The target is an integrase SAM-like N-terminal domain-containing protein from Gammaproteobacteria.

Target sequence: MITEKINKKPIIAEMREVMRRMNYAYKTENTYCDWVKRFIKFSGMKDRSELFEDSESKVETFLTDLTVRQNVAASTQNQAFNALVFLYKPKSKNRTTQPKKYQSKS

Starting nanobody, numbered sequentially along its chain: QVKLEESGGGLVQAGGSLRLSCAASGRSVRFMTIGWFRQTPGKERELVAAIQWIGGGTHYADSVKGRFTISRDNAKSTVYLQMNSLKPEDTAVYYCAAKSVVRDYDYWGPGTQVTVSS

In silico complex, binder last:
Amino acid sequence: MITEKINKKPIIAEMREVMRRMNYAYKTENTYCDWVKRFIKFSGMKDRSELFEDSESKVETFLTDLTVRQNVAASTQNQAFNALVFLYKPKSKNRTTQPKKYQSKS
Amino acid sequence: QVKLEESGGGLVQAGGSLRLSCAASGRSVRFMTIGWFRQTPGKERELVAAIQWIGGGTHYADSVKGRFTISRDNAKSTVYLQMNSLKPEDTAVYYCAAKSVVRDYDYWGPGTQVTVSS
């Protein structure tokens, strides 16, 4: 049980290393990692390879639950969405710029 | 899976306004980021504005901030680009495109011409 979740921590550790290399603020790093942990737990994923199995469906199910059942604010929905975009964006060792920031108010 | 069709292009004088529409259909639209790109002959397509359907978050290119506004209408599954204070350099074919959380922009509309005359 707990050991299965611990075996998925290399993904979170990798995310932190990449975000630090890209000069993300500490608060943003923690926010994104927390969202990804919630996504992994919500989807019942035990293995790193499961991120790439039915990924679209898993993301859609998670975001539907967040927006419909939990009825969270728009800014929170944007945080979750952005964290998942970061998770799935290809990680280049040479990448030094942050992804585009999307805001709920223009 | 996702089908996009632009409308609202045309000829307009400099300083004028135009509103582009992108009708989106398909089961997964609400989980997409919809972007407006533009392209002039001989140049690469450039992102102009984008909106994340969930949460309504927006992004704008620096060249259009303050002049263009992207918005969405959930009931009509349509994304709009309101273009104000148009300049001749805004002349281009405008494309609506969609990406998912997992994949990059890989759904594209056929494009609509915007021509801004002086």

Every structure and binding effect described here is computed rather than measured.

## Variant 1: Q52F and R103N

Binder Gln52, in CDR2, lies against target Phe81 and Tyr102 and hydrogen-bonds to Asn82. Binder Arg103, in CDR3, grazes target Glu56. Introduced together, Q52F and R103N severely compromise predicted affinity, so the starting design remains the running best.

Phe52 meets target Asn78 and Phe81, and Asn103 hydrogen-bonds to Glu56, but the binder loses contacts with target Leu63, Lys100 and Tyr102. The ring may be too bulky, although either mutation could be responsible.

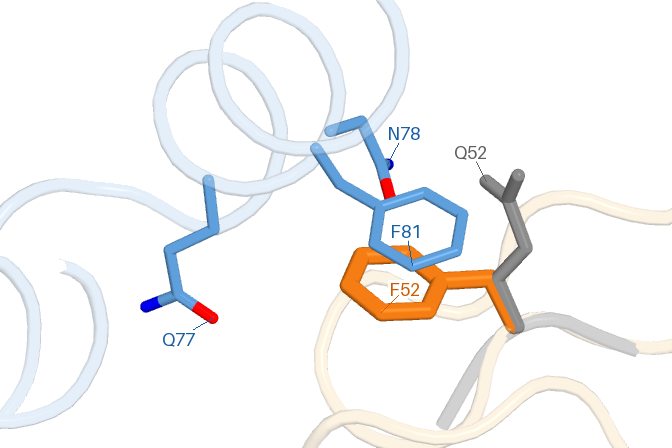
Q52F near target Gln77, Asn78 and Phe81, with the old binder laid onto the new pose (old side chain gray, new orange, target residues blue). Throughout, dashed lines are the polar contacts of just the one model drawn; the discussion ignores those that don't recur across predictions.

## Variant 2: Q52I and S100T

Binder Gln52 changes along with CDR3 Ser100, which hydrogen-bonds to target Glu56. In predicted binding, the Q52I/S100T variant is improved, and it becomes the running best.

Ile52 keeps target Phe81 and Tyr102 but gives up the bond to Asn82. Thr100 keeps its bond to Glu56 and also packs against it. Binder Arg27 gains a salt bridge to target Glu60, while contacts with target Gln77 and Lys100 lapse. Closer packing by the two branched side chains may explain the gain.

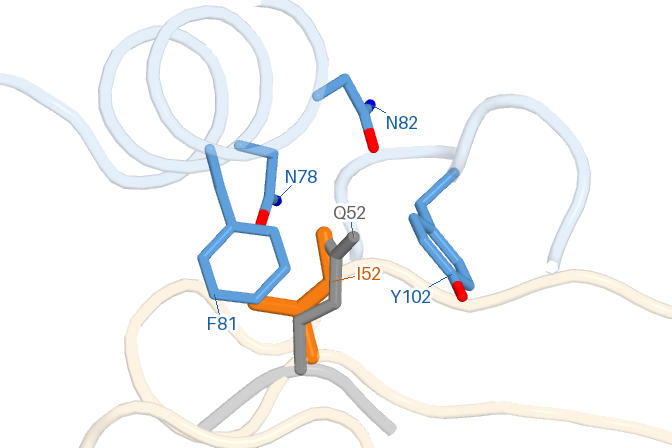
Q52I with target Asn78, Phe81, Asn82 and Tyr102.

## Variant 3: G57I and K99D

The backbone of binder Gly57, in CDR2, hydrogen-bonds to target Asn78, while CDR3 Lys99 brushes target Val85 and Gln98. The binder with G57I and K99D is predicted to underperform the running best by a wide margin and is set aside.

No reliable pose emerges. Isoleucine may disallow a backbone shape open to glycine, or the charge reversal may be costly.

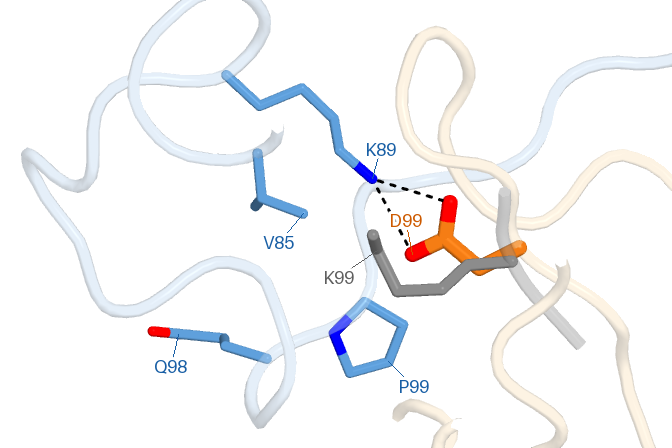
K99D with target Val85, Lys89, Gln98 and Pro99.

## Variant 4: G56L and V101T

Binder Gly56, in CDR2, sits at the margin of target Asn78 and Lys105. Binder Val101, in CDR3, nestles among target Val59, Phe81, Leu84 and Val85. The prediction flags G56L with V101T for a large affinity loss, and both are dropped.

The complex cannot be placed with confidence. Threonine would put a hydroxyl into a hydrophobic pocket, and leucine could crowd CDR2, so neither can be singled out.

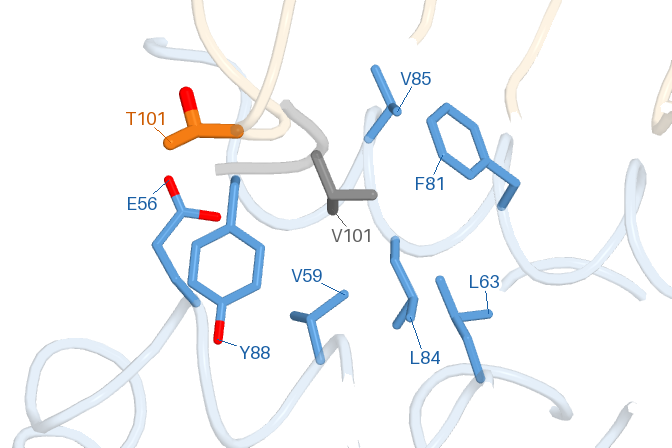
V101T laid onto the earlier design's pose, among target Glu56, Val59, Leu63, Phe81, Leu84, Val85 and Tyr88.

## Variant 5: G56D

Binder Gly56, with its faint contacts to target Asn78 and Lys105, now changes alone. G56D sharply compromises predicted affinity and is not kept.

Asp56 hydrogen-bonds to target Asn78 and binder Ile54 regains target Gln77, but binder Gly55 loses its backbone bond to Asn78. The loop probably needs glycine here to present its backbone to the target.

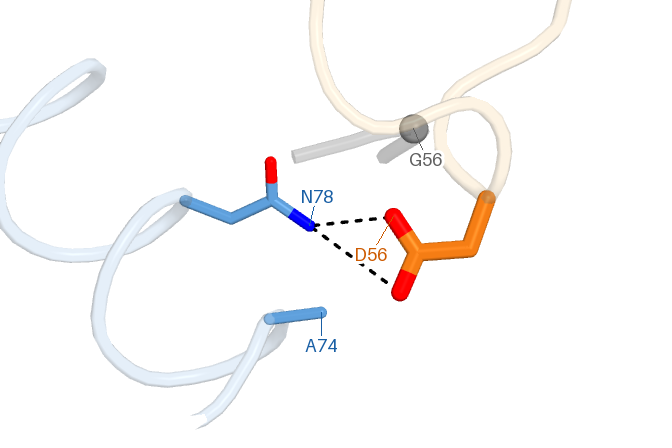
G56D with target Ala74 and Asn78.

## Variant 6: T58V and H59E

In CDR2, binder Thr58 forms a backbone-to-backbone hydrogen bond with target Gln103, and binder His59 rests on target Tyr102. Modelled binding is improved in the T58V/H59E variant, which becomes the running best.

The pose shifts, and neither new residue holds a steady target contact, so the contacts do not explain the gain. Glutamate might suit the lysine-rich target loop nearby.

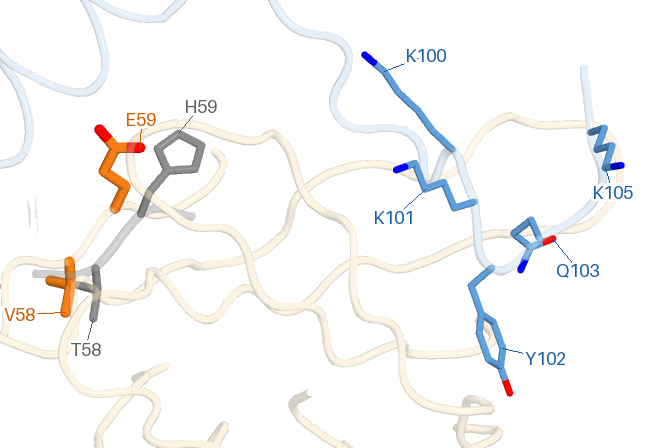
H59E and T58V with target Lys100, Lys101, Tyr102, Gln103 and Lys105.

## Variant 7: I52Q and T100S

Binder Ile52 now packs against target Asn78 and Phe81, and binder Thr100 both touches and hydrogen-bonds to target Glu56. With I52Q and T100S restoring the original residues, the binder is expected to underperform the running best. Ile52 and Thr100 stay.

Gln52 bonds to Asn78 and still meets Phe81, while Ser100 keeps only its hydrogen bond. In the altered pose, CDR1 gains bonds to target Glu60 and Thr64, but binder Val101 loses target Tyr88. Packing appears to count for more than the added polar contacts.

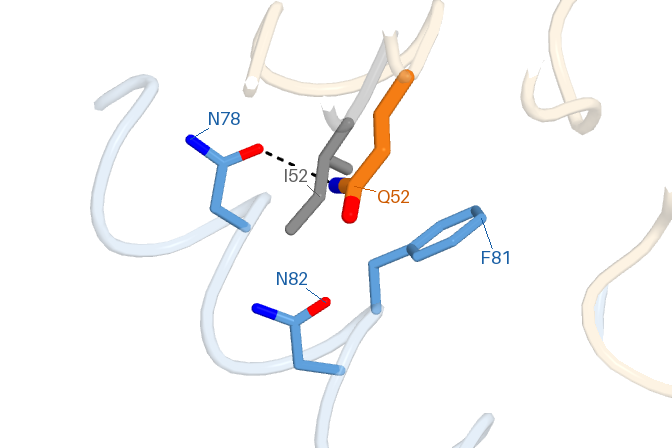
I52Q with target Asn78, Phe81 and Asn82.

## Variant 8: R27F

Binder Arg27, in CDR1, forms a salt bridge with target Glu60. R27F is flagged for a large predicted affinity loss, so arginine stays.

Phe27 lies against target Glu56 and Glu60, and as the binder moves, its Ile52 loses target Asn78 and its Val101 loses target Tyr88. An uncharged ring is probably a poor partner for two carboxylates.

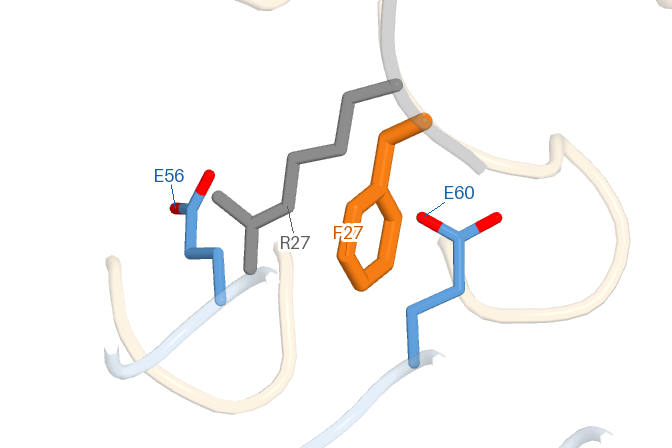
R27F near target Glu56 and Glu60, with the old binder laid onto the new pose.

## Variant 9: R30Y and D106T

Binder Arg30, in CDR1, hydrogen-bonds to target Thr67, whereas CDR3 Asp106 has no stable target partner. With R30Y and D106T, predicted affinity is roughly conserved, and the running best stands.

Despite a change in pose, Tyr30 also bonds to Thr67, and Thr106 again makes no lasting contact. The hydrogen bond may matter more than the charge at position 30.

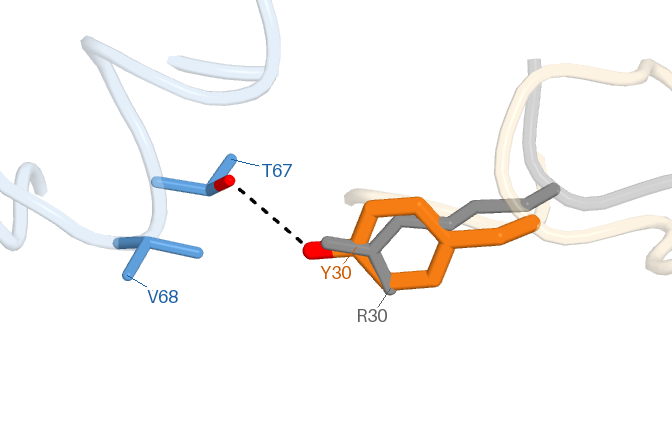
R30Y with target Thr67 and Val68.

## Variant 10: K99R

Binder Lys99 makes only glancing contact with target Val85. In computed binding, the K99R variant is improved, and it takes over as the running best.

Arg99 is just as marginal against Val85, so the contacts offer no explanation. The pose does move, and arginine may help indirectly by positioning CDR3.

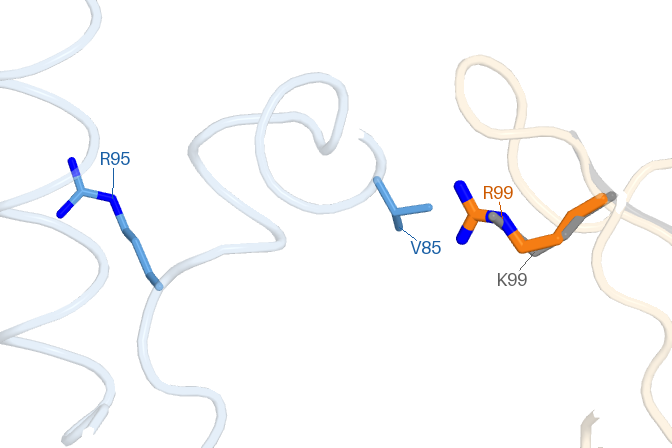
K99R with target Val85 and Arg95.

## Variant 11: I52R

Binder Ile52 rests against target Asn78 and Phe81. The binder with I52R is predicted to fall far short of the running best and is discarded.

Arg52 keeps Phe81 and hydrogen-bonds to target Asn78 and Asn82, and binder Gly55 gains a backbone bond to target Gln77. However, binder Gly56 loses its backbone bond to Asn78, and binder Val101 loses target Tyr88. A long, charged side chain seems to disturb the surrounding fit.

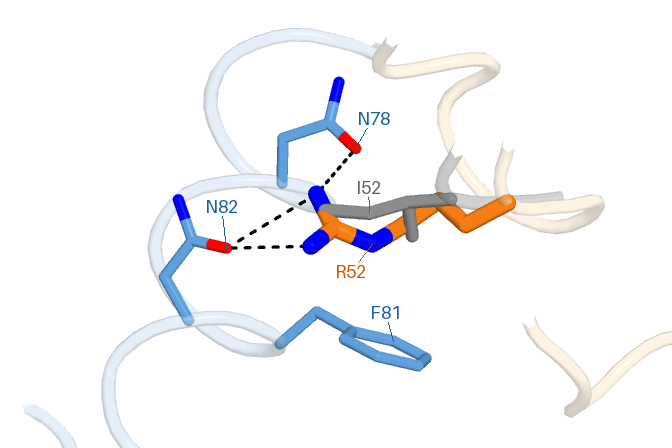
I52R with target Asn78, Phe81 and Asn82.

## Variant 12: T33M and I54M

Binder Thr33, in CDR1, scarcely reaches target Phe81, and CDR2 Ile54 leans on target Thr67. The prediction flags T33M with I54M for an affinity gain, and both enter the running best.

In an adjusted pose, Met33 packs against target Phe81 and Tyr102, and Met54 against target Leu63 and Gln77. These longer, flexible side chains probably cover more nonpolar surface, though their separate contributions are unknown.

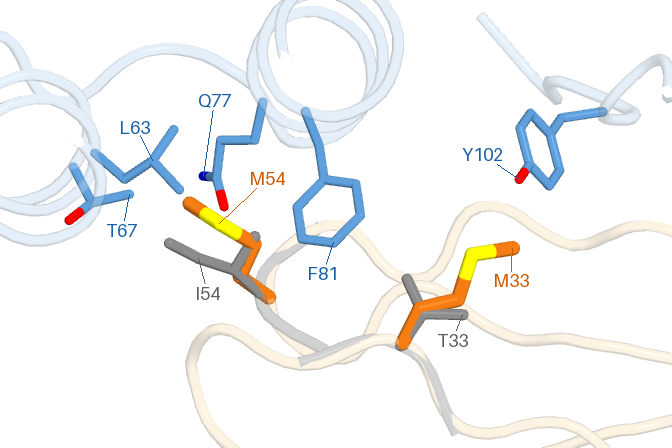
I54M and T33M with target Leu63, Thr67, Gln77, Phe81 and Tyr102.

## Variant 13: V101G

Binder Val101 is surrounded by target Val59, Phe81, Leu84, Val85 and Tyr88. Introduced alone, V101G severely compromises predicted affinity, so valine stays.

No dependable pose is found. Glycine would leave the hydrophobic pocket empty and loosen CDR3, which suggests that Val101 anchors the interface.

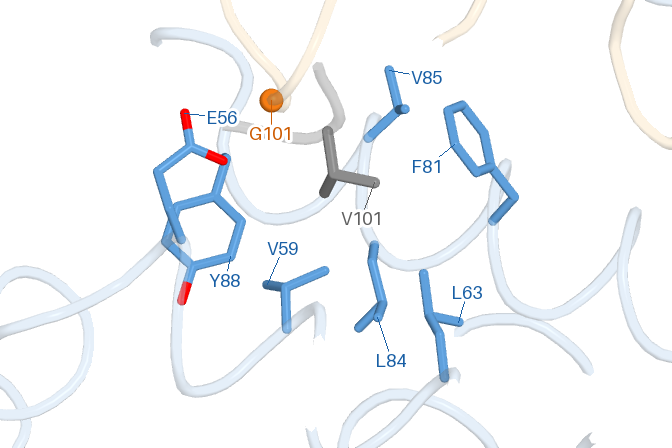
V101G laid onto the earlier design's pose, among target Glu56, Val59, Leu63, Phe81, Leu84, Val85 and Tyr88.

## Variant 14: F31R and V101L

Binder Phe31, in CDR1, lies against target Glu60 and Leu63, and binder Val101 fills its pocket. Predicted binding is badly impaired in the F31R/V101L variant, and neither mutation is kept.

The pose is too uncertain to interpret. Arginine could in principle pair with Glu60, but it removes a ring from Leu63, while leucine may overfill the pocket.

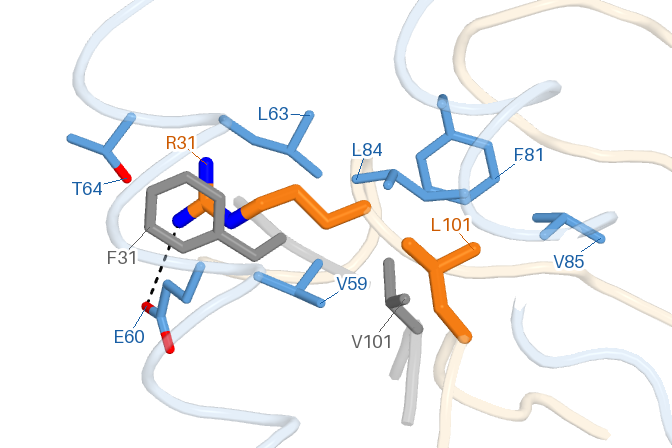
V101L and F31R with target Val59, Glu60, Leu63, Thr64, Phe81, Leu84 and Val85.

## Variant 15: I52T

Binder Ile52 still contacts target Asn78 and Phe81. The binder with I52T is expected to trail the running best badly, so isoleucine remains.

Thr52 touches Phe81 and hydrogen-bonds to Asn78. The binder repositions, its Met54 trades target Gln77 for Thr67, and its Arg27 salt bridge and Gly56 backbone bond disappear. Threonine is branched like isoleucine, so branching alone seems insufficient without the nonpolar bulk.

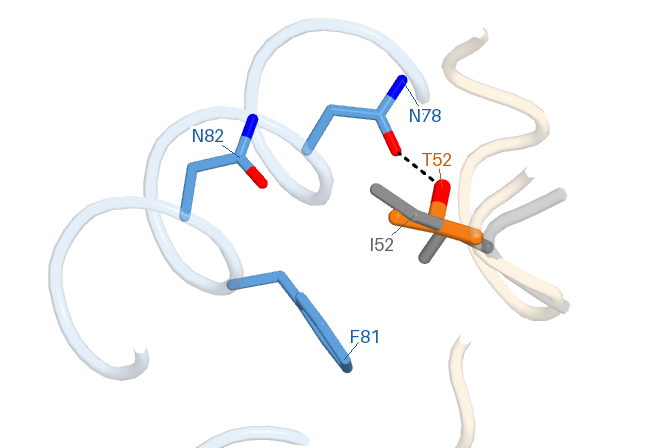
I52T with target Asn78, Phe81 and Asn82.

## Variant 16: F31L and R99N

Binder Phe31 covers target Glu60 and Leu63, while binder Arg99 skims target Val85. F31L with R99N is flagged for a large loss of predicted affinity and goes no further.

Leu31 keeps both partners, and Asn99 grazes target Phe81. Yet the pose changes, breaking the links from binder Arg27, Arg30 and Gly56 to target Glu60, Thr67 and Asn78, respectively. Either the lost ring or the lost charge could unseat the loops.

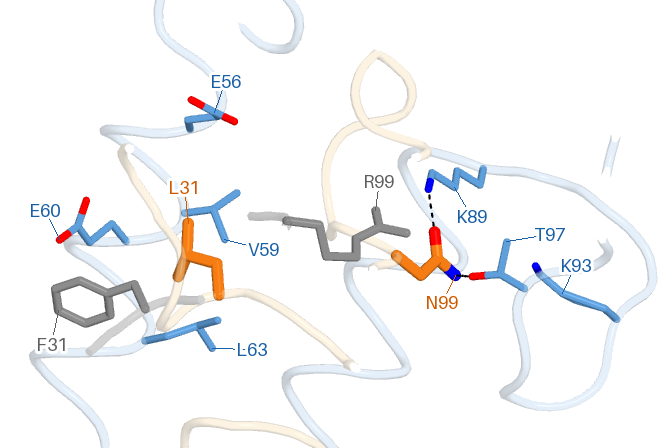
F31L and R99N with target Glu56, Val59, Glu60, Leu63, Lys89, Lys93 and Thr97.

## Variant 17: G55D and V101L

The backbone of binder Gly55, in CDR2, hydrogen-bonds to target Asn78, and binder Val101 sits in its pocket. Together, G55D and V101L greatly reduce computed affinity, and the running best stands.

Asp55 only brushes target Asn78 and Asn82, and Leu101 retains just Phe81 and Val85 of the pocket. The interface rearranges, with binder Phe31 and Met54 replacing Met33 on target Phe81. Either mutation may keep the binder from seating fully.

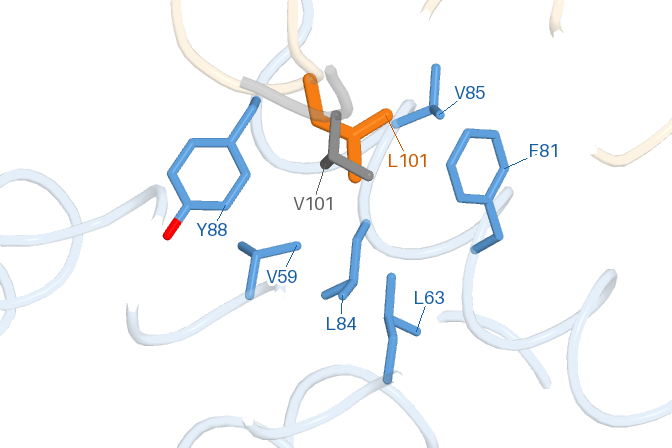
V101L with target Val59, Leu63, Phe81, Leu84, Val85 and Tyr88.

## Variant 18: R99I

Binder Arg99 touches target Val85 only lightly. In modelled binding, the R99I variant is impaired, so arginine is retained.

The pose shifts, and Ile99 finds no consistent target partner. So faint a lost contact explains little, but the results at this position are compatible with a preference for a long, positive side chain.

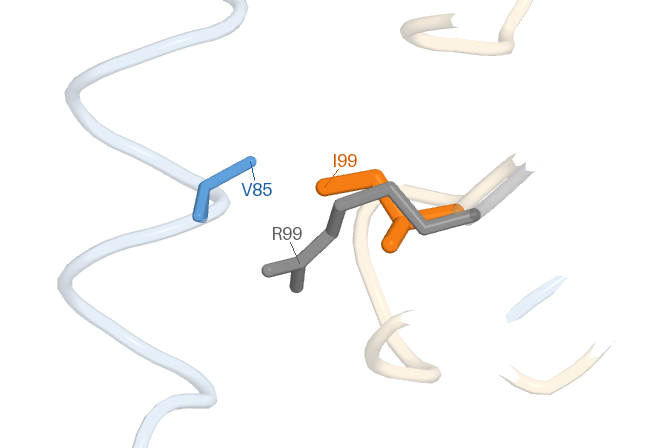
R99I with target Val85.

## Variant 19: G55R and V101L

Binder Gly55 offers its backbone to target Asn78, and binder Val101 occupies the pocket around target Phe81. The binder with G55R and V101L is predicted to underperform the running best severely and is set aside.

Arg55 keeps the backbone bond and reaches target Ala74, while Leu101 holds the pocket except for Tyr88. In the displaced pose, binder Arg30, Met54 and Gly56 lose target Thr67, Leu63 and Asn78, respectively. Every variant containing V101L fares poorly, which suggests leucine fits badly, but it is never tested alone.

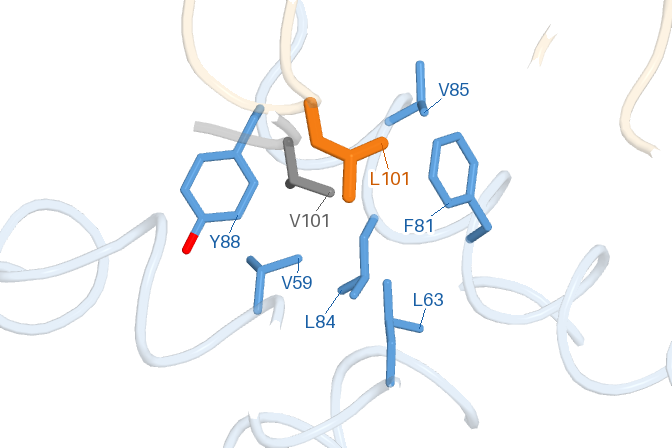
V101L among target Val59, Leu63, Phe81, Leu84, Val85 and Tyr88.

## What this target wants from a binder

The overall best is variant 12, which carries T33M, Q52I, I54M, T58V, H59E, K99R and S100T. It is predicted to bind far better than the starting design, with a confidently modelled interface.

Final sequence: QVKLEESGGGLVQAGGSLRLSCAASGRSVRFMMIGWFRQTPGKERELVAAIIWMGGGVEYADSVKGRFTISRDNAKSTVYLQMNSLKPEDTAVYYCAARTVVRDYDYWGPGTQVTVSS

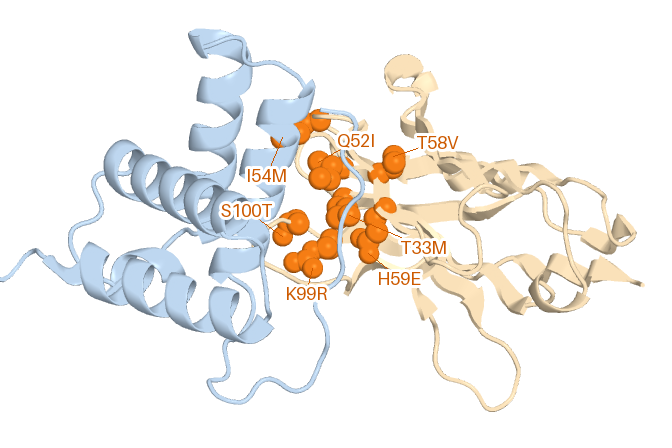
The whole final complex, with the target pale blue, the binder pale orange and the side chains that differ from the start as orange spheres.

The predictions favor a compact hydrophobic anchor, binder Val101, among target Val59, Phe81, Leu84, Val85 and Tyr88. Around it they favor nonpolar packing from binder Phe31, Met33, Ile52 and Met54 across target Leu63, Phe81 and their neighbors. The binder's glycines at 55 to 57 lend their backbone to target Asn78.

At the acidic edge, the predictions favor binder Arg27 opposite target Glu60 and binder Thr100 against target Glu56. Binder position 30 appears to accept arginine or tyrosine as a hydrogen-bond partner for target Thr67. Binder Arg99 and the Val58/Glu59 pair are favored for less clear reasons, although in the final model Glu59 rests against target Lys101 and Tyr102.

The predictions argue against emptying the anchor pocket, replacing the CDR2 glycines, removing the positive charge at binder position 27 or 99, and placing polar or charged side chains at binder position 52. A new hydrogen bond seldom appears to compensate for disturbing the fit around it.